Researcher: The target is an ESAT-6-like protein from Microbacterium, with this sequence: MAQFTVDSDSLLHTKAEVAQGSERLRGDVAYIMGRVHYLEGTWQGAASQAFQGLATEWQALHLQVENALADLARRLEVAGTGYQQVEHDVAGMFR

The starting design is an 88-residue minibinder: SNDADLFFLMLKLSVNLVLDIAKSNLKAIPDNKKVKEKAKKLKDEFEKVADEFKKVRNDPKKAADVPDNKGGYVLDLIFDLIEELKKV

Predicted starting complex, target first:
């Protein structure tokens, strides 16, 4: 019998890693950006302003990364769930 | 400096996560050549940025000159790999 469960289990494991990693990343980025905003209030200078501008742009791009990872997690769940349903239907045919 | 460290940490966290996701994908689909190629490219380019960051940290004035286009290129590679991973 074909082992369809290997692919669906692997995809759902990858989905779990994406979801858990994205949550951890979001928290870490929020912490880092809090520190950046605190330092904004405590220092000045052209070099510091250039870094702050880049850090702000990076925060916006990182939100896009988080959104892309959320979309990836949805796609992996749909694919993994779909394979599990096919596995269930095939198993029912062969009892 | 503290500013350069924060930028590098954000980049490192993102790279490590996406490379871990790629490793998981390659366990499920070992012949996914495009994911393998793009993950290798991301890792190699990030290591170049990490090496340059180490050199700059010994000169505080150069820490403000962290190469934004090299960090931006690594970001582009992150998005490129995520888009490839979406082709499940």
């Amino acid at each position: 019998m074909a082992q369809f469960t290997v692919d669906s289990d692997s995809l759902l494991h990858t989905k779990a890693e994406v979801a858990q990693g994205s949550e951890r990343l979001r928290g870490d980025v929020a912490y880092i950006m809090g520190r950046v905003h605190y330092l904004e209030g405590t220092w000045q200078g052209a070099a510091s302003q250039a870094f702050q501008g880049l850090a702000t742009e990076w925060q916006a791009l990182h939100l896009q990364v988080e959104n892309a990872l959320a979309d990836l997690a949805r796609r992996l769940e749909v694919a993994g769930t779909g394979y599990q349903q096919v596995e269930h239907d095939v198993a029912g045919m062969f009892r | 400096s503290n500013d350069a460290d924060l930028f590098f940490l954000m980049l490192k966290l993102s790279v490590n996560l996406v490379l871990d996701i790629a490793k998981s994908n390659l366990k499920a689909i070992p012949d996914n050549k495009k994911v393998k190629e793009k993950a290798k490219k991301l890792k190699d380019e990030f290591e170049k940025v990490a090496d340059e960051f180490k050199k700059v940290r010994n000169d505080p004035k150069k820490a403000a000159d962290v190469p934004d286009n090299k960090g931006g290129y690594v970001l582009d590679l992150i998005f490129d790999l995520i888009e490839e991973l979406k082709k499940v």

Modeller: Every structure and binding effect discussed here is computed rather than measured.

Researcher: Is the binder improved by changing Leu17 to Met, in its first helix?

Modeller: It appears not; predicted binding worsens. Leu17 rests against the target's Gly21 and Leu25, while the Met variant has no reliable placement on the target. Glycine leaves a shallow hollow on a helix, which branched leucine may fill better than flexible methionine. The starting sequence remains the working design.

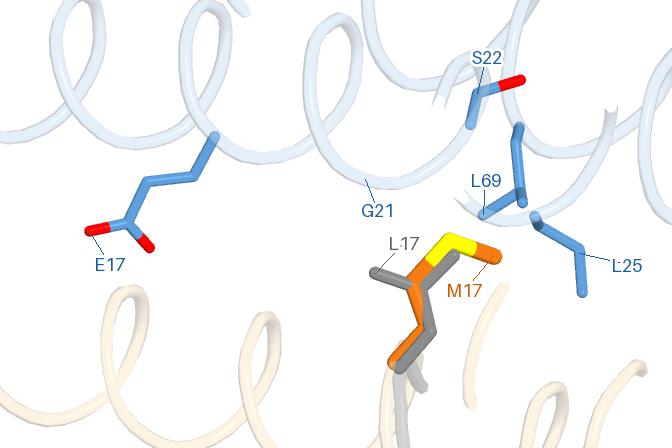
Binder Leu17 to Met, with the old side chain gray, the new one orange, and target residues including Gly21 and Leu25 blue. Each close-up shows one of several predicted models, with close polar atoms joined by dashes; the description keeps to bonds found in a majority of the models.

Researcher: True or false: Leu17 to Tyr would boost the binder's affinity for the target.

Modeller: False; predicted affinity goes down. No dependable complex emerges, so the tyrosine's contacts are unknown. Its long ring and hydroxyl may be too much for the space beside the target's Gly21 and Leu25. Leucine stays.

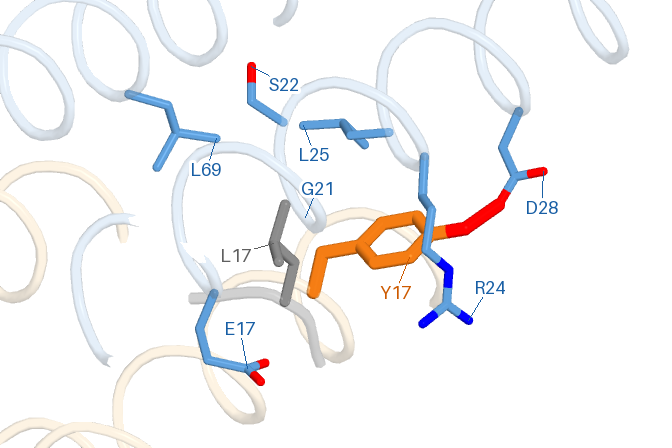
Binder Leu17 to Tyr, near target Gly21, Arg24, Leu25 and Asp28.

Researcher: In which direction does Phe79 to His, in the binder's third helix, push binding?

Modeller: Nowhere much; predicted binding stays about level. Phe79 lies against the target's Gln64 and Val65, whereas the smaller, more polar histidine only grazes Ala68. Elsewhere, binder Ser24 gains a hydrogen bond to target Glu17. That might offset the lost packing, or the packing may matter little. The working design keeps Phe79.

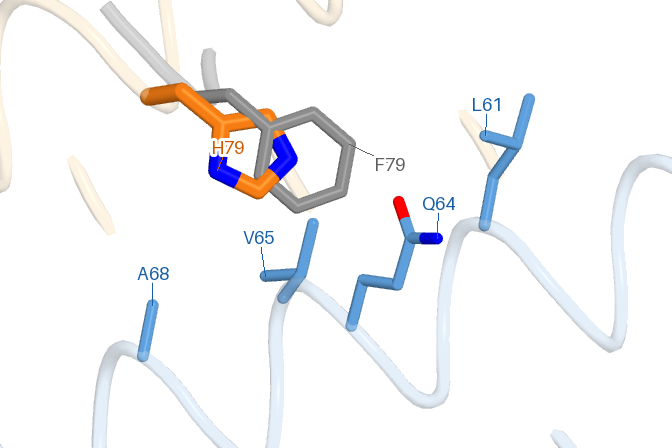
Binder Phe79 to His, with target Leu61, Gln64, Val65 and Ala68.

Researcher: What would you expect Ala28 to Leu, at the end of the binder's first helix, to do to binding strength, if anything?

Modeller: Probably weaken it. Ala28 sits against the target's Ser10, and with leucine the binder's position becomes uncertain. A spot that suits a methyl group may have no room for a longer side chain, so the replacement is dropped.

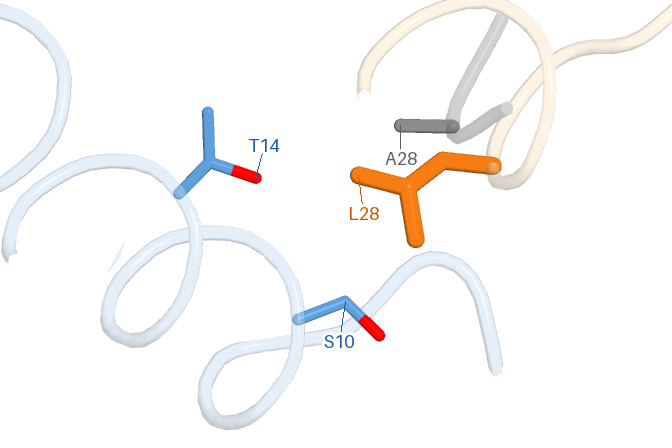
Binder Ala28 to Leu, beside target Ser10 and Thr14.

Researcher: Does Lys86 to Gln, in the third helix, improve the binder?

Modeller: It appears not; modelled binding worsens. Lys86 runs along the target's Ala68, Asp71, Leu72 and Arg75, forming a salt bridge with Asp71. The glutamine variant yields no trustworthy arrangement to inspect, but a shorter, neutral side chain cannot keep that charge pairing, which plausibly explains the loss. Lysine stays.

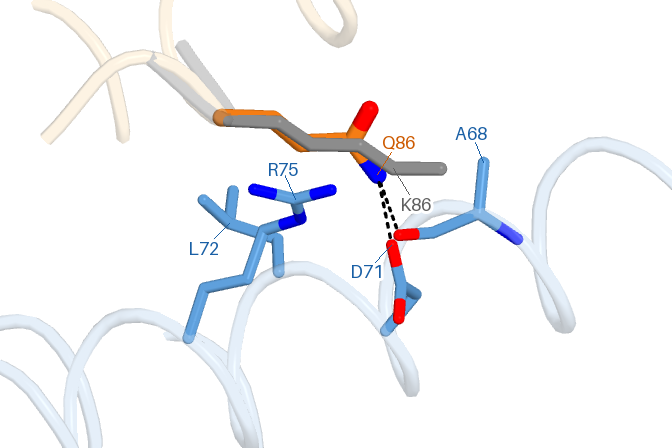
Binder Lys86 to Gln, with target Ala68, Asp71, Leu72 and Arg75.

Researcher: True or false: Leu11 to Ser, in the binder's first helix, would raise affinity.

Modeller: False; computed affinity falls. The binder's Leu11 presses against the target's Trp58, and with serine the way the chains meet is unclear. A small polar group would probably leave that broad aromatic ring poorly covered. The working design is unchanged.

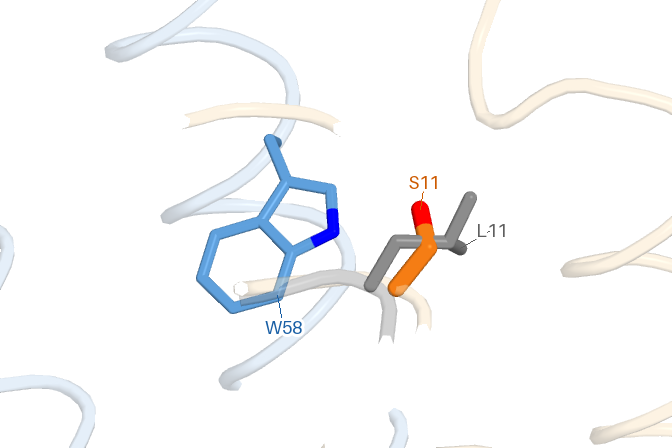
Binder Leu11 to Ser, next to target Trp58.

Researcher: Which way does Ile21 to Phe, farther along the same binder helix, move binding?

Modeller: Downward, by prediction. Ile21 makes a hydrophobic contact with the target's Val18, while the variant finds no convincing fit. Phenylalanine is hydrophobic too, so the likely trouble is the size and shape of its rigid ring. Isoleucine is retained.

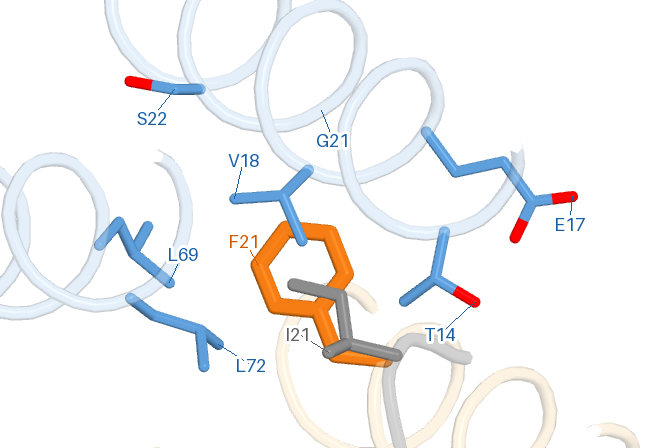
Binder Ile21 to Phe, among target residues including Val18, Gly21, Leu69 and Leu72.

Researcher: Tell me what you would expect from Leu17 to Glu in the binder.

Modeller: Probably weaker binding. The prediction cannot place this variant with confidence, but putting a charge against the target's Gly21 and Leu25 would likely be costly. Since Met, Tyr and Glu all fare worse, the site seems to prefer a compact, branched hydrophobic residue. Leu17 stays.

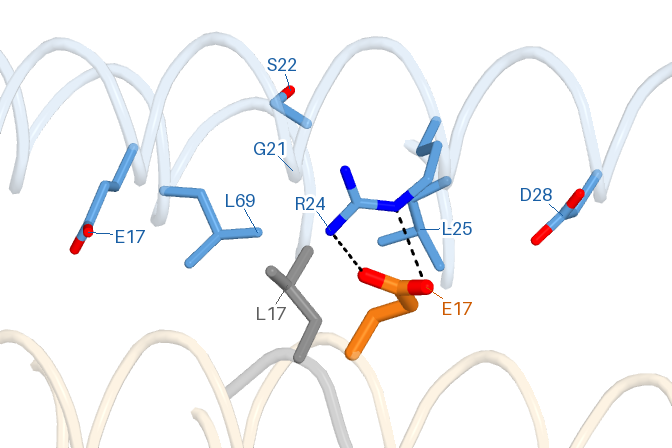
Binder Leu17 to Glu, near target Glu17, Gly21, Leu25 and Asp28.

Researcher: Is the binder improved by Ala64 to Val, in its third helix?

Modeller: It appears so; predicted binding strengthens. Ala64 has no steady contact with the target, but valine reaches the target's Phe51. Binder Pro67 also comes against target Trp58, and binder Phe79 against target Ala68. The added hydrophobic packing seems to outweigh a possible drawback, as binder Asp68 now lies near the similarly negative target Glu57. Val64 enters the working design.

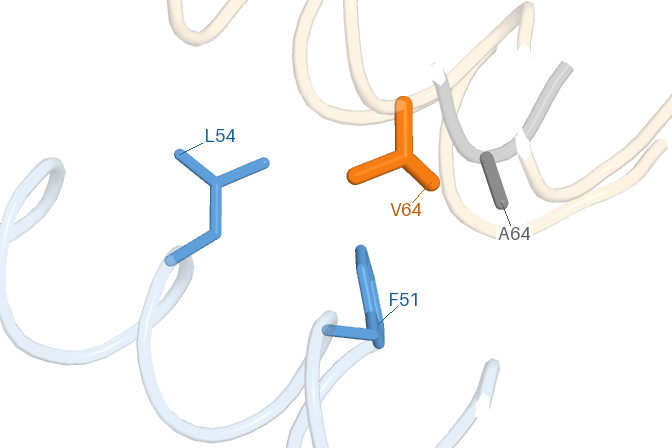
Binder Ala64 to Val, with target Phe51 and Leu54, the old binder laid onto the new pose.

Researcher: True or false: on that background, Ala28 to Val would boost the binder's affinity.

Modeller: False; predicted affinity drops sharply. In the working design, Ala28 nestles against the target's Ser10 and Leu11. The valine variant gives no credible bound structure. Valine is less comfortable in helices, but leucine also fared worse here, so crowding is the simpler inference. Alanine stays.

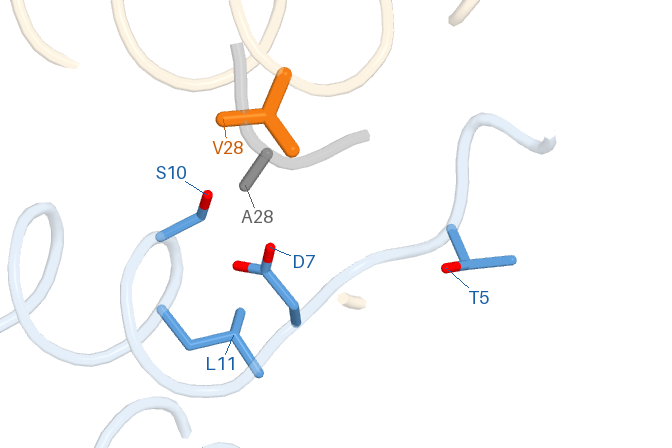
Binder Ala28 to Val, with target Thr5, Asp7, Ser10 and Leu11.

Researcher: In which direction does Leu75 to Trp, in the binder's third helix, push binding?

Modeller: Upward, in the prediction. Leu75 touches the target's Trp58 and Leu61. Tryptophan keeps those partners and extends to His62 and Val65, although binder Phe79 loses its contact with target Ala68. This stretch of the target apparently has room for a broad ring that covers more nonpolar surface. Trp75 joins Val64 in the working design.

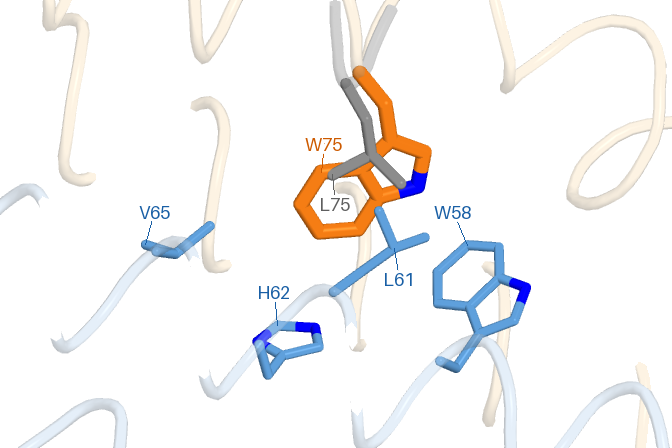
Binder Leu75 to Trp, with target Trp58, Leu61, His62 and Val65.

Researcher: What do you expect Leu13 to Tyr, in the binder's first helix, to do to binding?

Modeller: Probably weaken it. Leu13 lies against the target's Asp28, and tyrosine keeps that contact while adding Ile32. Binder Met10 gains a backbone hydrogen bond with target His62, but binder Leu9 loses its hold on Ile32. Tyrosine may be displacing a better-suited neighbor, though these mixed changes do not clearly explain the result. Leu13 stays.

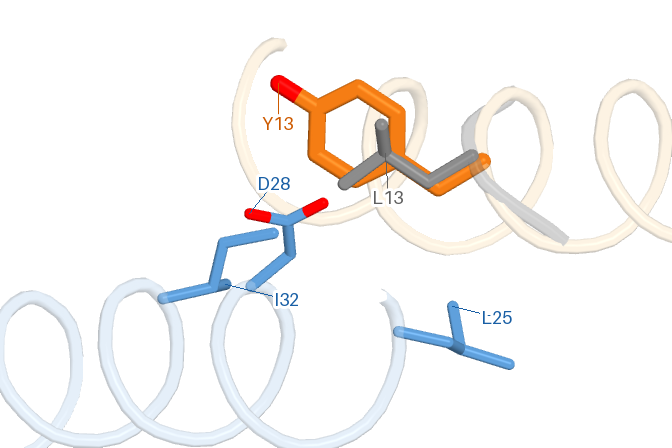
Binder Leu13 to Tyr, with target Leu25, Asp28 and Ile32.

Researcher: Is the binder any better with Ile82 to Val, in its third helix?

Modeller: It appears not; predicted binding is far worse. Ile82 spans the target's Ala68 and Leu69, while valine, a carbon smaller, reaches only Ala68. That may leave a gap in the hydrophobic interface, which would show how costly a conservative replacement can be. The working design keeps Ile82.

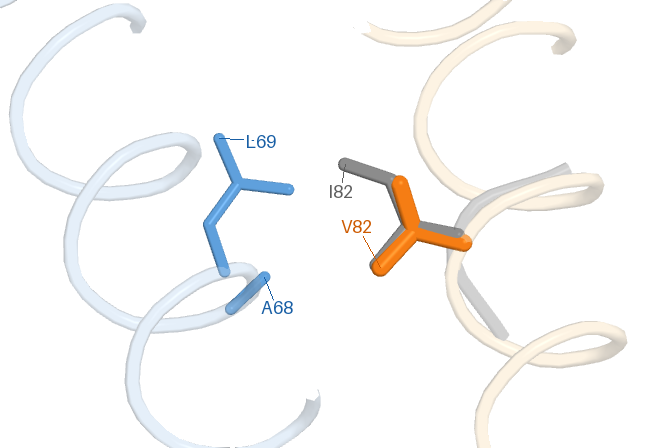
Binder Ile82 to Val, beside target Ala68 and Leu69.

Researcher: True or false: Lys86 to Phe would increase the binder's affinity.

Modeller: False; modelled affinity falls steeply. Besides its packing, Lys86 has the salt bridge to target Asp71 and now a backbone hydrogen bond with target Arg75. With phenylalanine, the complex is too uncertain to read. Together with the glutamine round, this suggests that the site values lysine's positive charge and flexible reach. Lysine remains.

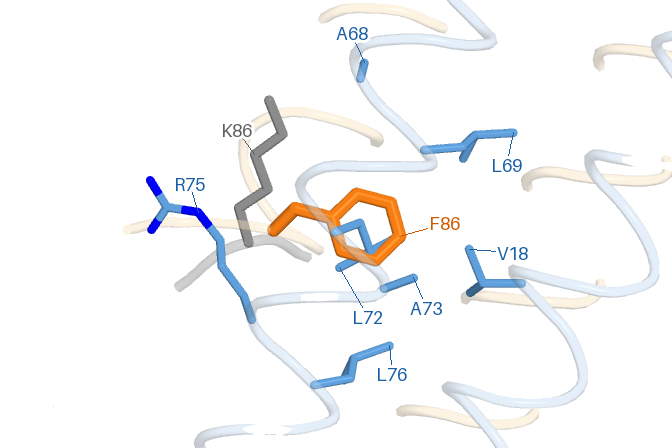
Binder Lys86 to Phe, laid onto the earlier design's pose, near target Ala68, Leu72, Arg75 and Leu76.

Researcher: Which way does Ser14 to His, in the binder's first helix, send binding?

Modeller: Upward, as modelled. Ser14 hydrogen-bonds to the target's His62 in the starting design, but in the working design it only brushes His62 and Leu25. Histidine fits against the target's Leu25, His62 and Val65 and makes a hydrogen bond to His62. Its ring seems to fill the space while supplying a polar partner. His14 is carried forward.

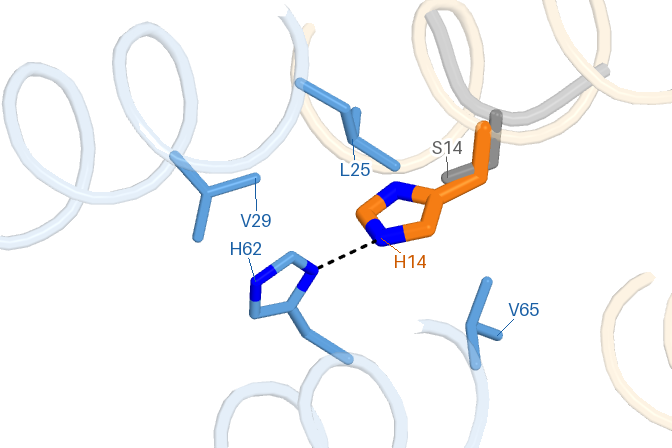
Binder Ser14 to His, with target Leu25, Val29, His62 and Val65.

Researcher: What would you expect Asp68 to Arg, in the binder's third helix, to do to binding strength, if anything?

Modeller: Probably nothing. Asp68 sits near the target's negative Glu57, so reversing the charge might seem useful. Yet arginine makes no salt bridge there and merely skims the target's Ala50 and Leu54. Perhaps the repulsion is mild to begin with. The working design keeps Asp68.

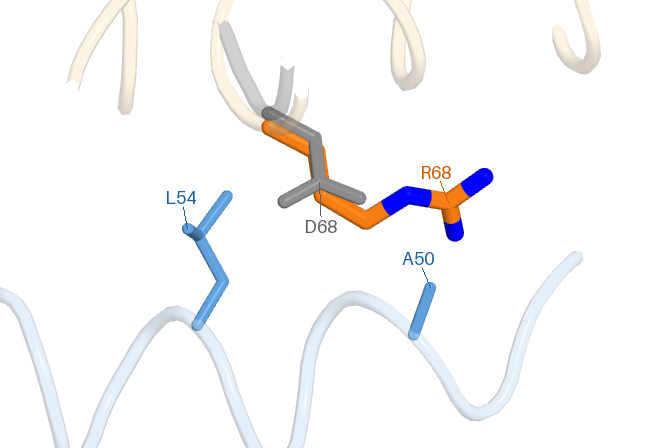
Binder Asp68 to Arg, with target Ala50 and Leu54.

Researcher: Which design comes out best overall?

Modeller: The one combining Ala64 to Val, Leu75 to Trp and Ser14 to His. It is predicted to bind far better than the start, and its interface is modelled with confidence. Its sequence is: SNDADLFFLMLKLHVNLVLDIAKSNLKAIPDNKKVKEKAKKLKDEFEKVADEFKKVRNDPKKAVDVPDNKGGYVWDLIFDLIEELKKV

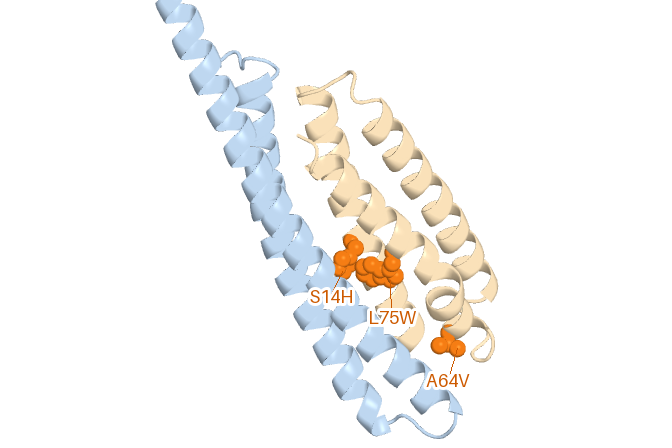
The whole final complex, with the target pale blue, the binder pale orange, and the changed side chains His14, Val64 and Trp75 as orange spheres.

Researcher: What does this target want from a binder?

Modeller: The predictions favor a long, mostly hydrophobic face formed by the binder's first and third helices. On the first, binder Leu6, Phe7, Leu9 and Met10 cover the region around target Ile32, Val36, Phe51 and Trp58, though no round tests them. Among tested binder positions, the preference is for leucine at 11 against target Trp58, leucine at 13 and 17, isoleucine at 21 and a small alanine at 28. Position 14 favors histidine, which both packs and hydrogen-bonds with target His62.

On the third helix, the predictions favor valine at 64 to reach target Phe51, a broad tryptophan at 75 over target Trp58, Leu61 and Val65, isoleucine at 82 to reach target Leu69, and lysine at 86 to pair with target Asp71. Histidine at 79 and arginine at 68 are tolerated without evident gain.

They argue against enlarging the binder's Ala28, putting aromatic rings at 13, 17 or 21, using methionine or glutamate at 17, shrinking 11 or 82, and removing the charge at 86. Extra bulk appears to help where it reaches uncovered target surface, and to hurt where the fit is probably already close.